The starting design was a 126-residue nanobody modelled against the RQC P-site tRNA stabilizing factor of Listeria monocytogenes serovar 1/2a. Its CDR2 lay along a strand of the target, while its CDR3 reached across a positively charged loop and the hydrophobic residues beside it.

Target sequence: MATTMRLDKYLKVSRLIKRRTVAKEVAEKGRIAVNGVTAKPGTNVKSGDELVIRFGPKIVTAKIERLEENAKKEQATEMYTIIKEERTDESR

Starting nanobody: EVQLVESGGGLVQAGGSLRLFCAASGFTSNRYYMAWLRQAPGKRREWVADIGTTGLTDYADSVKDRFTISRDNAKNTVSLQMNSLKPEDTAIYFCARIRFLTLGGSDWDEGDVDYWGQGTQVTVSS

Predicted structure:
Amino acid sequence: MATTMRLDKYLKVSRLIKRRTVAKEVAEKGRIAVNGVTAKPGTNVKSGDELVIRFGPKIVTAKIERLEENAKKEQATEMYTIIKEERTDESR
Amino acid sequence: EVQLVESGGGLVQAGGSLRLFCAASGFTSNRYYMAWLRQAPGKRREWVADIGTTGLTDYADSVKDRFTISRDNAKNTVSLQMNSLKPEDTAIYFCARIRFLTLGGSDWDEGDVDYWGQGTQVTVSS
Repeated sequence: MATTMRLDKYLKVSRLIKRRTVAKEVAEKGRIAVNGVTAKPGTNVKSGDELVIRFGPKIVTAKIERLEENAKKEQATEMYTIIKEERTDESR
Repeated sequence: EVQLVESGGGLVQAGGSLRLFCAASGFTSNRYYMAWLRQAPGKRREWVADIGTTGLTDYADSVKDRFTISRDNAKNTVSLQMNSLKPEDTAIYFCARIRFLTLGGSDWDEGDVDYWGQGTQVTVSS
């Protein structure tokens, strides 16, 4: 039984990106892909989706494990698993 | 019960090396960012290095190229190899588990830590 959540809400509740202003900017600037497709803040996400996030010098790939509308801090880290992390050169 | 136990500290001459170890229990350390912080006498605790869930490492400018953070998943330990030690590296070194994945790097602070080790003293003499 699947539920969906807006990408911007997911980022807020999961705290995958610590600062809310940065999370909003990254999503609005098209720096997040959901299952390989560039996403917008209103893009719906679900369990099993793969997020690729370009964030400064890093590219982070995360799998959505589950959705919680009101996750507490401890529950937030359980909403995702980081699959891959890469460092890029910002000069390029 | 979550525990972090540091070891490997001691007295060393300037230019020497030490390896610190952090034994984690009660959780699988590779599901979290793990970090080393240090507190020199009279100073605030400062971030030294961290290692991400996939092995990506990051370092404070003051220790870059001298310190290496690593993780041994089989032993559930995190270690810090410290080479070319200087008197200013003298501090209590703490192992820490990060409560959230932090993608902001430079805005990393103590509020992101949910468990601390007891600390291990490193003293570098001239």

Residues are numbered sequentially along each chain, not by an antibody scheme. In CDR2, Thr53 and Thr54 hydrogen-bonded to the target's Glu85, and Asp58 paired with its Arg87. In CDR3, Leu101 and Leu103 covered the target's Leu16, Ile17, Phe55, Tyr80 and Ile82, while nearby aspartates formed salt bridges with its Lys18 and Arg19. All structures and outcomes here came from computation, and none was measured in an experiment.

The first candidate, T53F in CDR2, ranked about level with the starting design. The phenylalanine kept the backbone hydrogen bond to the target's Glu85 and leaned against its Ile82. However, the pose shifted and the binder's Thr54 lost touch with the target's Lys84, so gains and losses may have cancelled. Threonine stayed.

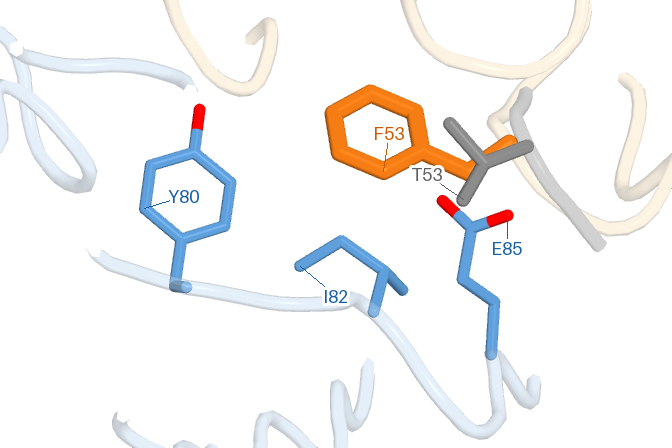
T53F near the target's Tyr80, Ile82 and Glu85, with the old side chain in gray, the new one in orange and target residues in blue. Each close-up shows one of several predicted models, with close polar atoms joined by dashes; the discussion ignores those that don't recur across predictions.

With T54L, one position along, the modelled interface improved slightly. Leucine gave up threonine's side-chain hydrogen bond to the target's Glu85 but kept the backbone one, and it added Ile83 to its contacts with that strand. The binder's Leu56 also gained a backbone hydrogen bond to Glu85. Covering the strand seemed to be worth a little more than the hydroxyl, and this candidate became the current lead.

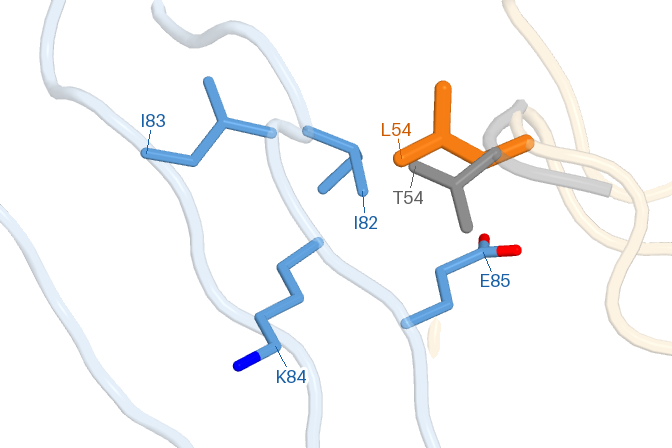
T54L beside the target's Ile82, Ile83, Lys84 and Glu85.

The pair T53I and T102L was predicted to boost binding. In CDR3, Thr102 had only grazed the target's Leu16 and Phe55. Leucine settled among the target's Leu16, Ile17, Ile53, Phe55 and Val60, a hydrophobic cluster well suited to a nonpolar side chain, and made a main-chain hydrogen bond with Leu16. The binder's own Ile53 meanwhile reached the target's Ile82. Filling the cluster is a plausible explanation, though neither substitution was tested alone. Both were carried forward.

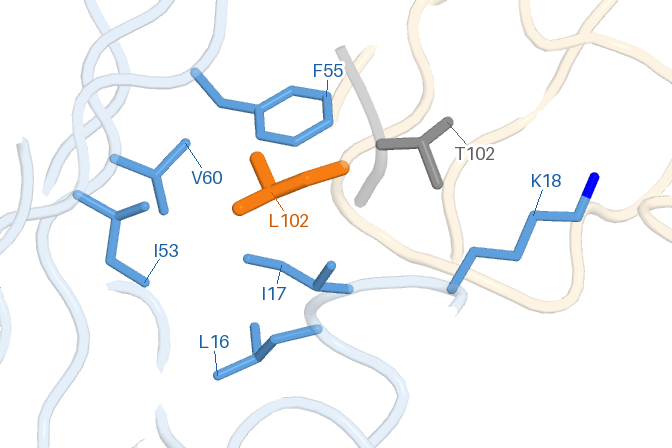
T102L among the target's Leu16, Ile17, Lys18, Ile53, Phe55 and Val60.

T28S, in CDR1, left the ranking essentially unchanged. Neither threonine nor serine made lasting contact with the target, so removing a methyl group presumably mattered little. The current lead kept Thr28.

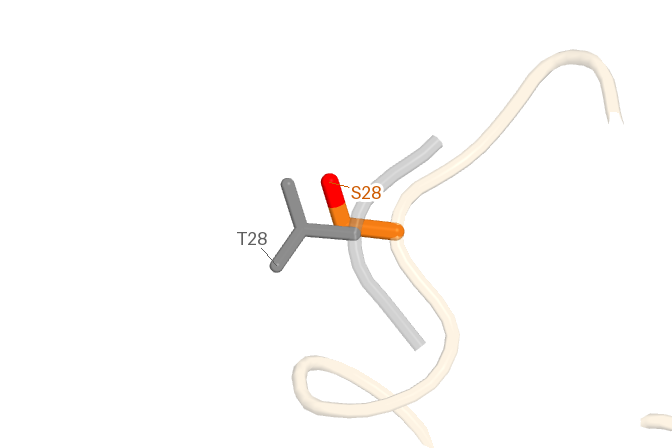
T28S, with no target residue close enough to be drawn.

A candidate combining Y32W, I53A and L102S ranked lower and was dropped. Trp32 still touched the target's Thr77 but lacked tyrosine's hydrogen bond to Glu74, and Ala53 no longer reached the target's Ile82. Small, polar Ser102 retained only Phe55 from the target's hydrophobic cluster and lost the main-chain bond to Leu16. The loss of nonpolar contact probably hurt, although this comparison could not divide the cost among the substitutions.

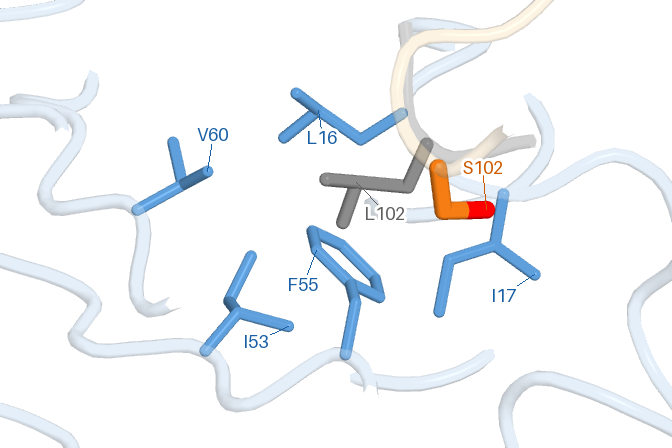
L102S with the target's Leu16, Ile17, Ile53, Phe55 and Val60.

L101I in CDR3 was favored by the calculation and joined the current lead. Both isomers made a main-chain hydrogen bond with the target's Arg15 and rested against Leu16, but isoleucine contacted Tyr80 where leucine had contacted Ile82. The binder's Tyr33 also recovered a hydrogen bond to the target's Glu85. Branching closer to the backbone may have fitted this hydrophobic surface better.

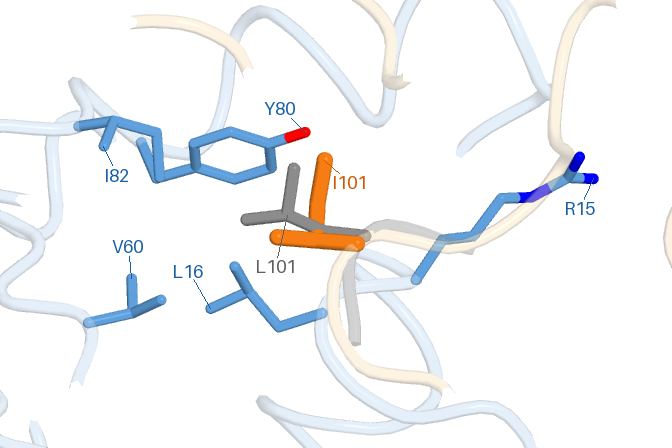
L101I near the target's Arg15, Leu16, Val60, Tyr80 and Ile82.

After the charge reversal R97E, the modelled interface deteriorated. Arg97 had formed a salt bridge with Glu74 on a target helix, whereas glutamate, with the same charge as that partner, found no stable contact. The pose moved, and the binder's Phe100 and Ile101 both lost interactions with the target's Arg15. The salt bridge may therefore have helped to position CDR3, and arginine was retained.

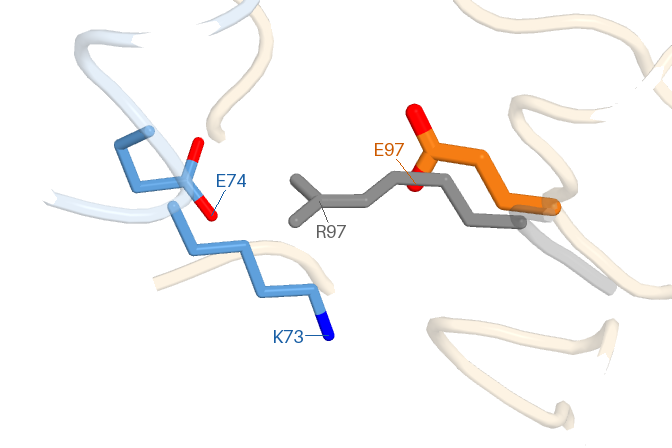
R97E opposite the target's Lys73 and Glu74.

Y32W, now tried alone, made no appreciable difference and was not kept. The larger ring spread over the target's Lys73, Glu74 and Thr77 at the expense of the hydrogen bond to Glu74, apparently an even trade. This suggested that the earlier triple substitution had suffered mainly from I53A, L102S or both, although the background now differed slightly.

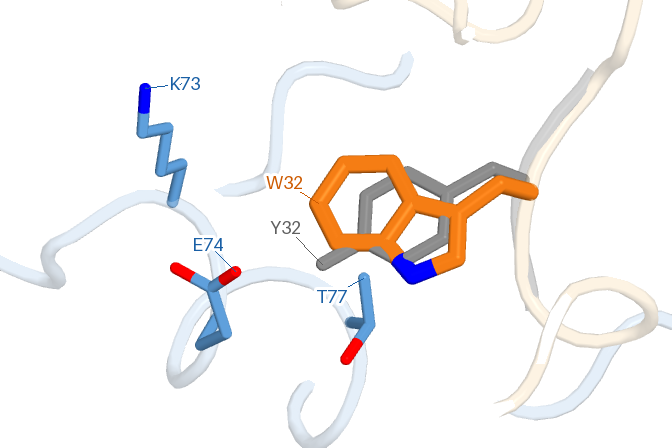
Y32W against the target's Lys73, Glu74 and Thr77.

The calculation was indifferent to D58E in CDR2. The longer glutamate preserved the salt bridge with the target's Arg87 and added one with Lys58. In CDR1, however, Arg31 and Tyr32 lost interactions with the target's Thr77 and Glu74, respectively, which may have offset the new charge pair. Asp58 remained in the current lead.

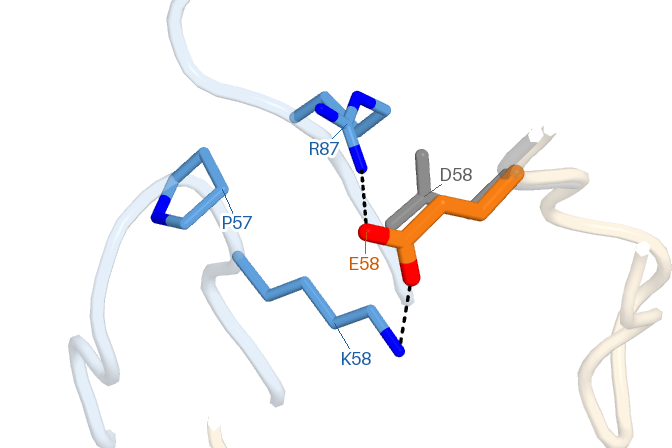
D58E beside the target's Pro57, Lys58 and Arg87.

L56N was predicted to diminish binding sharply. Leu56 had lain against the target's Glu85 and Glu86 and made a backbone hydrogen bond to Glu85. Asparagine, similar in size but polar, lost that bond and only brushed the strand. Even charged residues have hydrocarbon stretches in their side chains, and leucine probably suited that surface much better. Leu56 was kept.

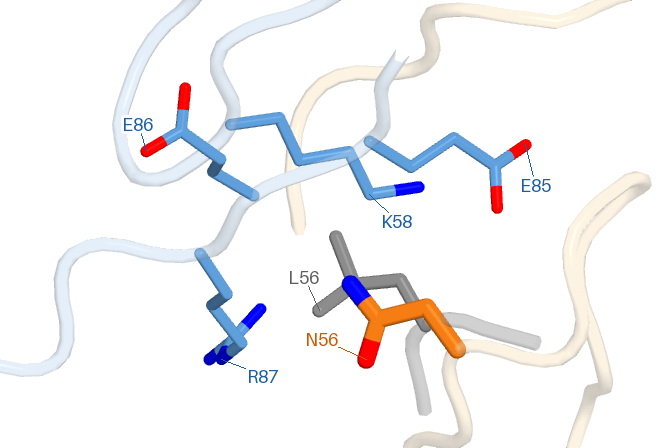
L56N with the target's Lys58, Glu85, Glu86 and Arg87.

Together, F100Y and D109E ranked higher, and both entered the current lead. Tyr100 lay against the target's Arg15 and Lys18 just as phenylalanine had, and Glu109 kept aspartate's salt bridge with Lys18. An aromatic ring and an acid are both natural partners for this basic loop, but the unchanged contacts explained neither the gain nor which substitution supplied it.

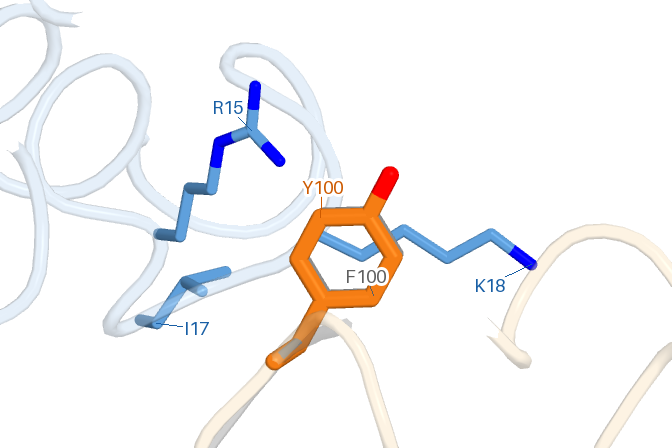
F100Y near the target's Arg15, Ile17 and Lys18.

Enlarging the same ring with Y100W left the candidate about even with the current lead. Tryptophan met the same target residues, Arg15 and Lys18, and new salt bridges elsewhere brought no net benefit. The site seemed to tolerate extra bulk without rewarding it, and tyrosine stayed.

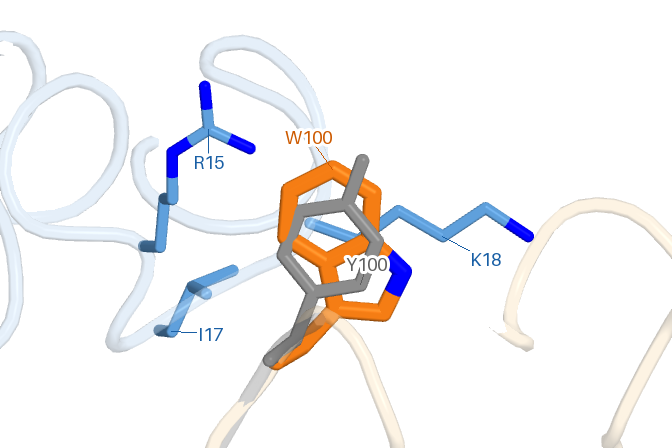
Y100W near the target's Arg15, Ile17 and Lys18.

When S29L, Y33N and R99V were introduced together, the modelled interface improved. Arg99 had placed a positive charge close to the target's Arg15, and valine removed it while making contact with the target's Lys73. Asn33 gave up tyrosine's hold on the target's Glu85, and binder position 29 had no persistent contact before or after. Relief of charge repulsion may have contributed, but no candidate isolated it. All three were carried forward.

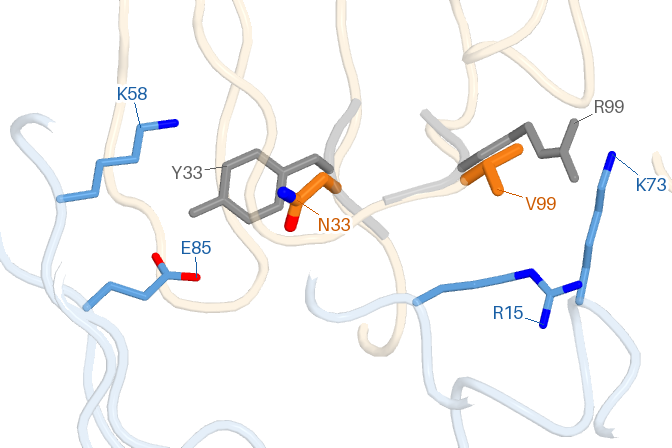
R99V and Y33N with the target's Arg15, Lys58, Lys73 and Glu85.

I98L in CDR3 ranked higher and was adopted. Neither isomer touched the target consistently, so direct contacts did not explain the result. The binder's Leu102 regained side-chain contact with the target's Leu16, hinting at an indirect effect on the shape of the loop.

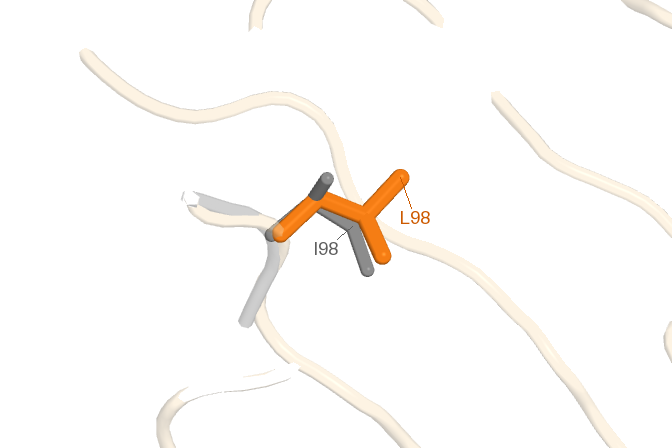
I98L, with no target residue near enough to be shown.

That candidate was the best overall, ranking far above the start with a confidently predicted interface. It carried S29L, Y33N, T53I, T54L, I98L, R99V, F100Y, L101I, T102L and D109E.

Final nanobody: EVQLVESGGGLVQAGGSLRLFCAASGFTLNRYNMAWLRQAPGKRREWVADIGILGLTDYADSVKDRFTISRDNAKNTVSLQMNSLKPEDTAIYFCARLVYILLGGSDWEEGDVDYWGQGTQVTVSS

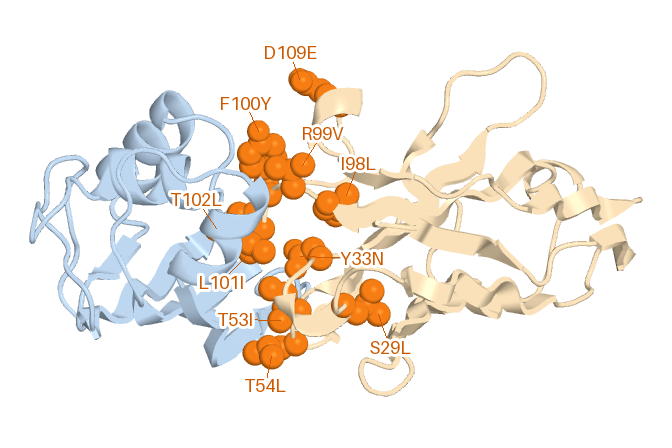
The whole final complex, with the target in pale blue, the binder in pale orange and side chains that differ from the start as orange spheres.

Against this target, the predictions favored backbone hydrogen bonds flanked by aliphatic side chains. Along the target strand from Ile82 to Arg87, that meant leucines at binder positions 54 and, especially, 56, with the CDR2 backbone bonded to Glu85 and Arg87. In CDR3, it meant Ile101 against the target's Leu16 and Tyr80, and Leu102 in the hydrophobic cluster around the target's Phe55, both with main-chain bonds to the target loop.

Around these anchors, the favored designs matched the target's charges. Acids at binder positions 50, 58, 109 and 112 met the target's Lys58, Arg87, Lys18 and Arg19, and an aromatic ring at binder position 100 lay along its Arg15 and Lys18. In the binder, arginine was preferred to glutamate at 97, and the best design had a neutral valine at 99. The calculations argued against a polar replacement for Leu56, an acid at 97 and, less cleanly, small side chains at 53 and 102, while larger aromatic rings at 32, 53 or 100 brought no predicted gain.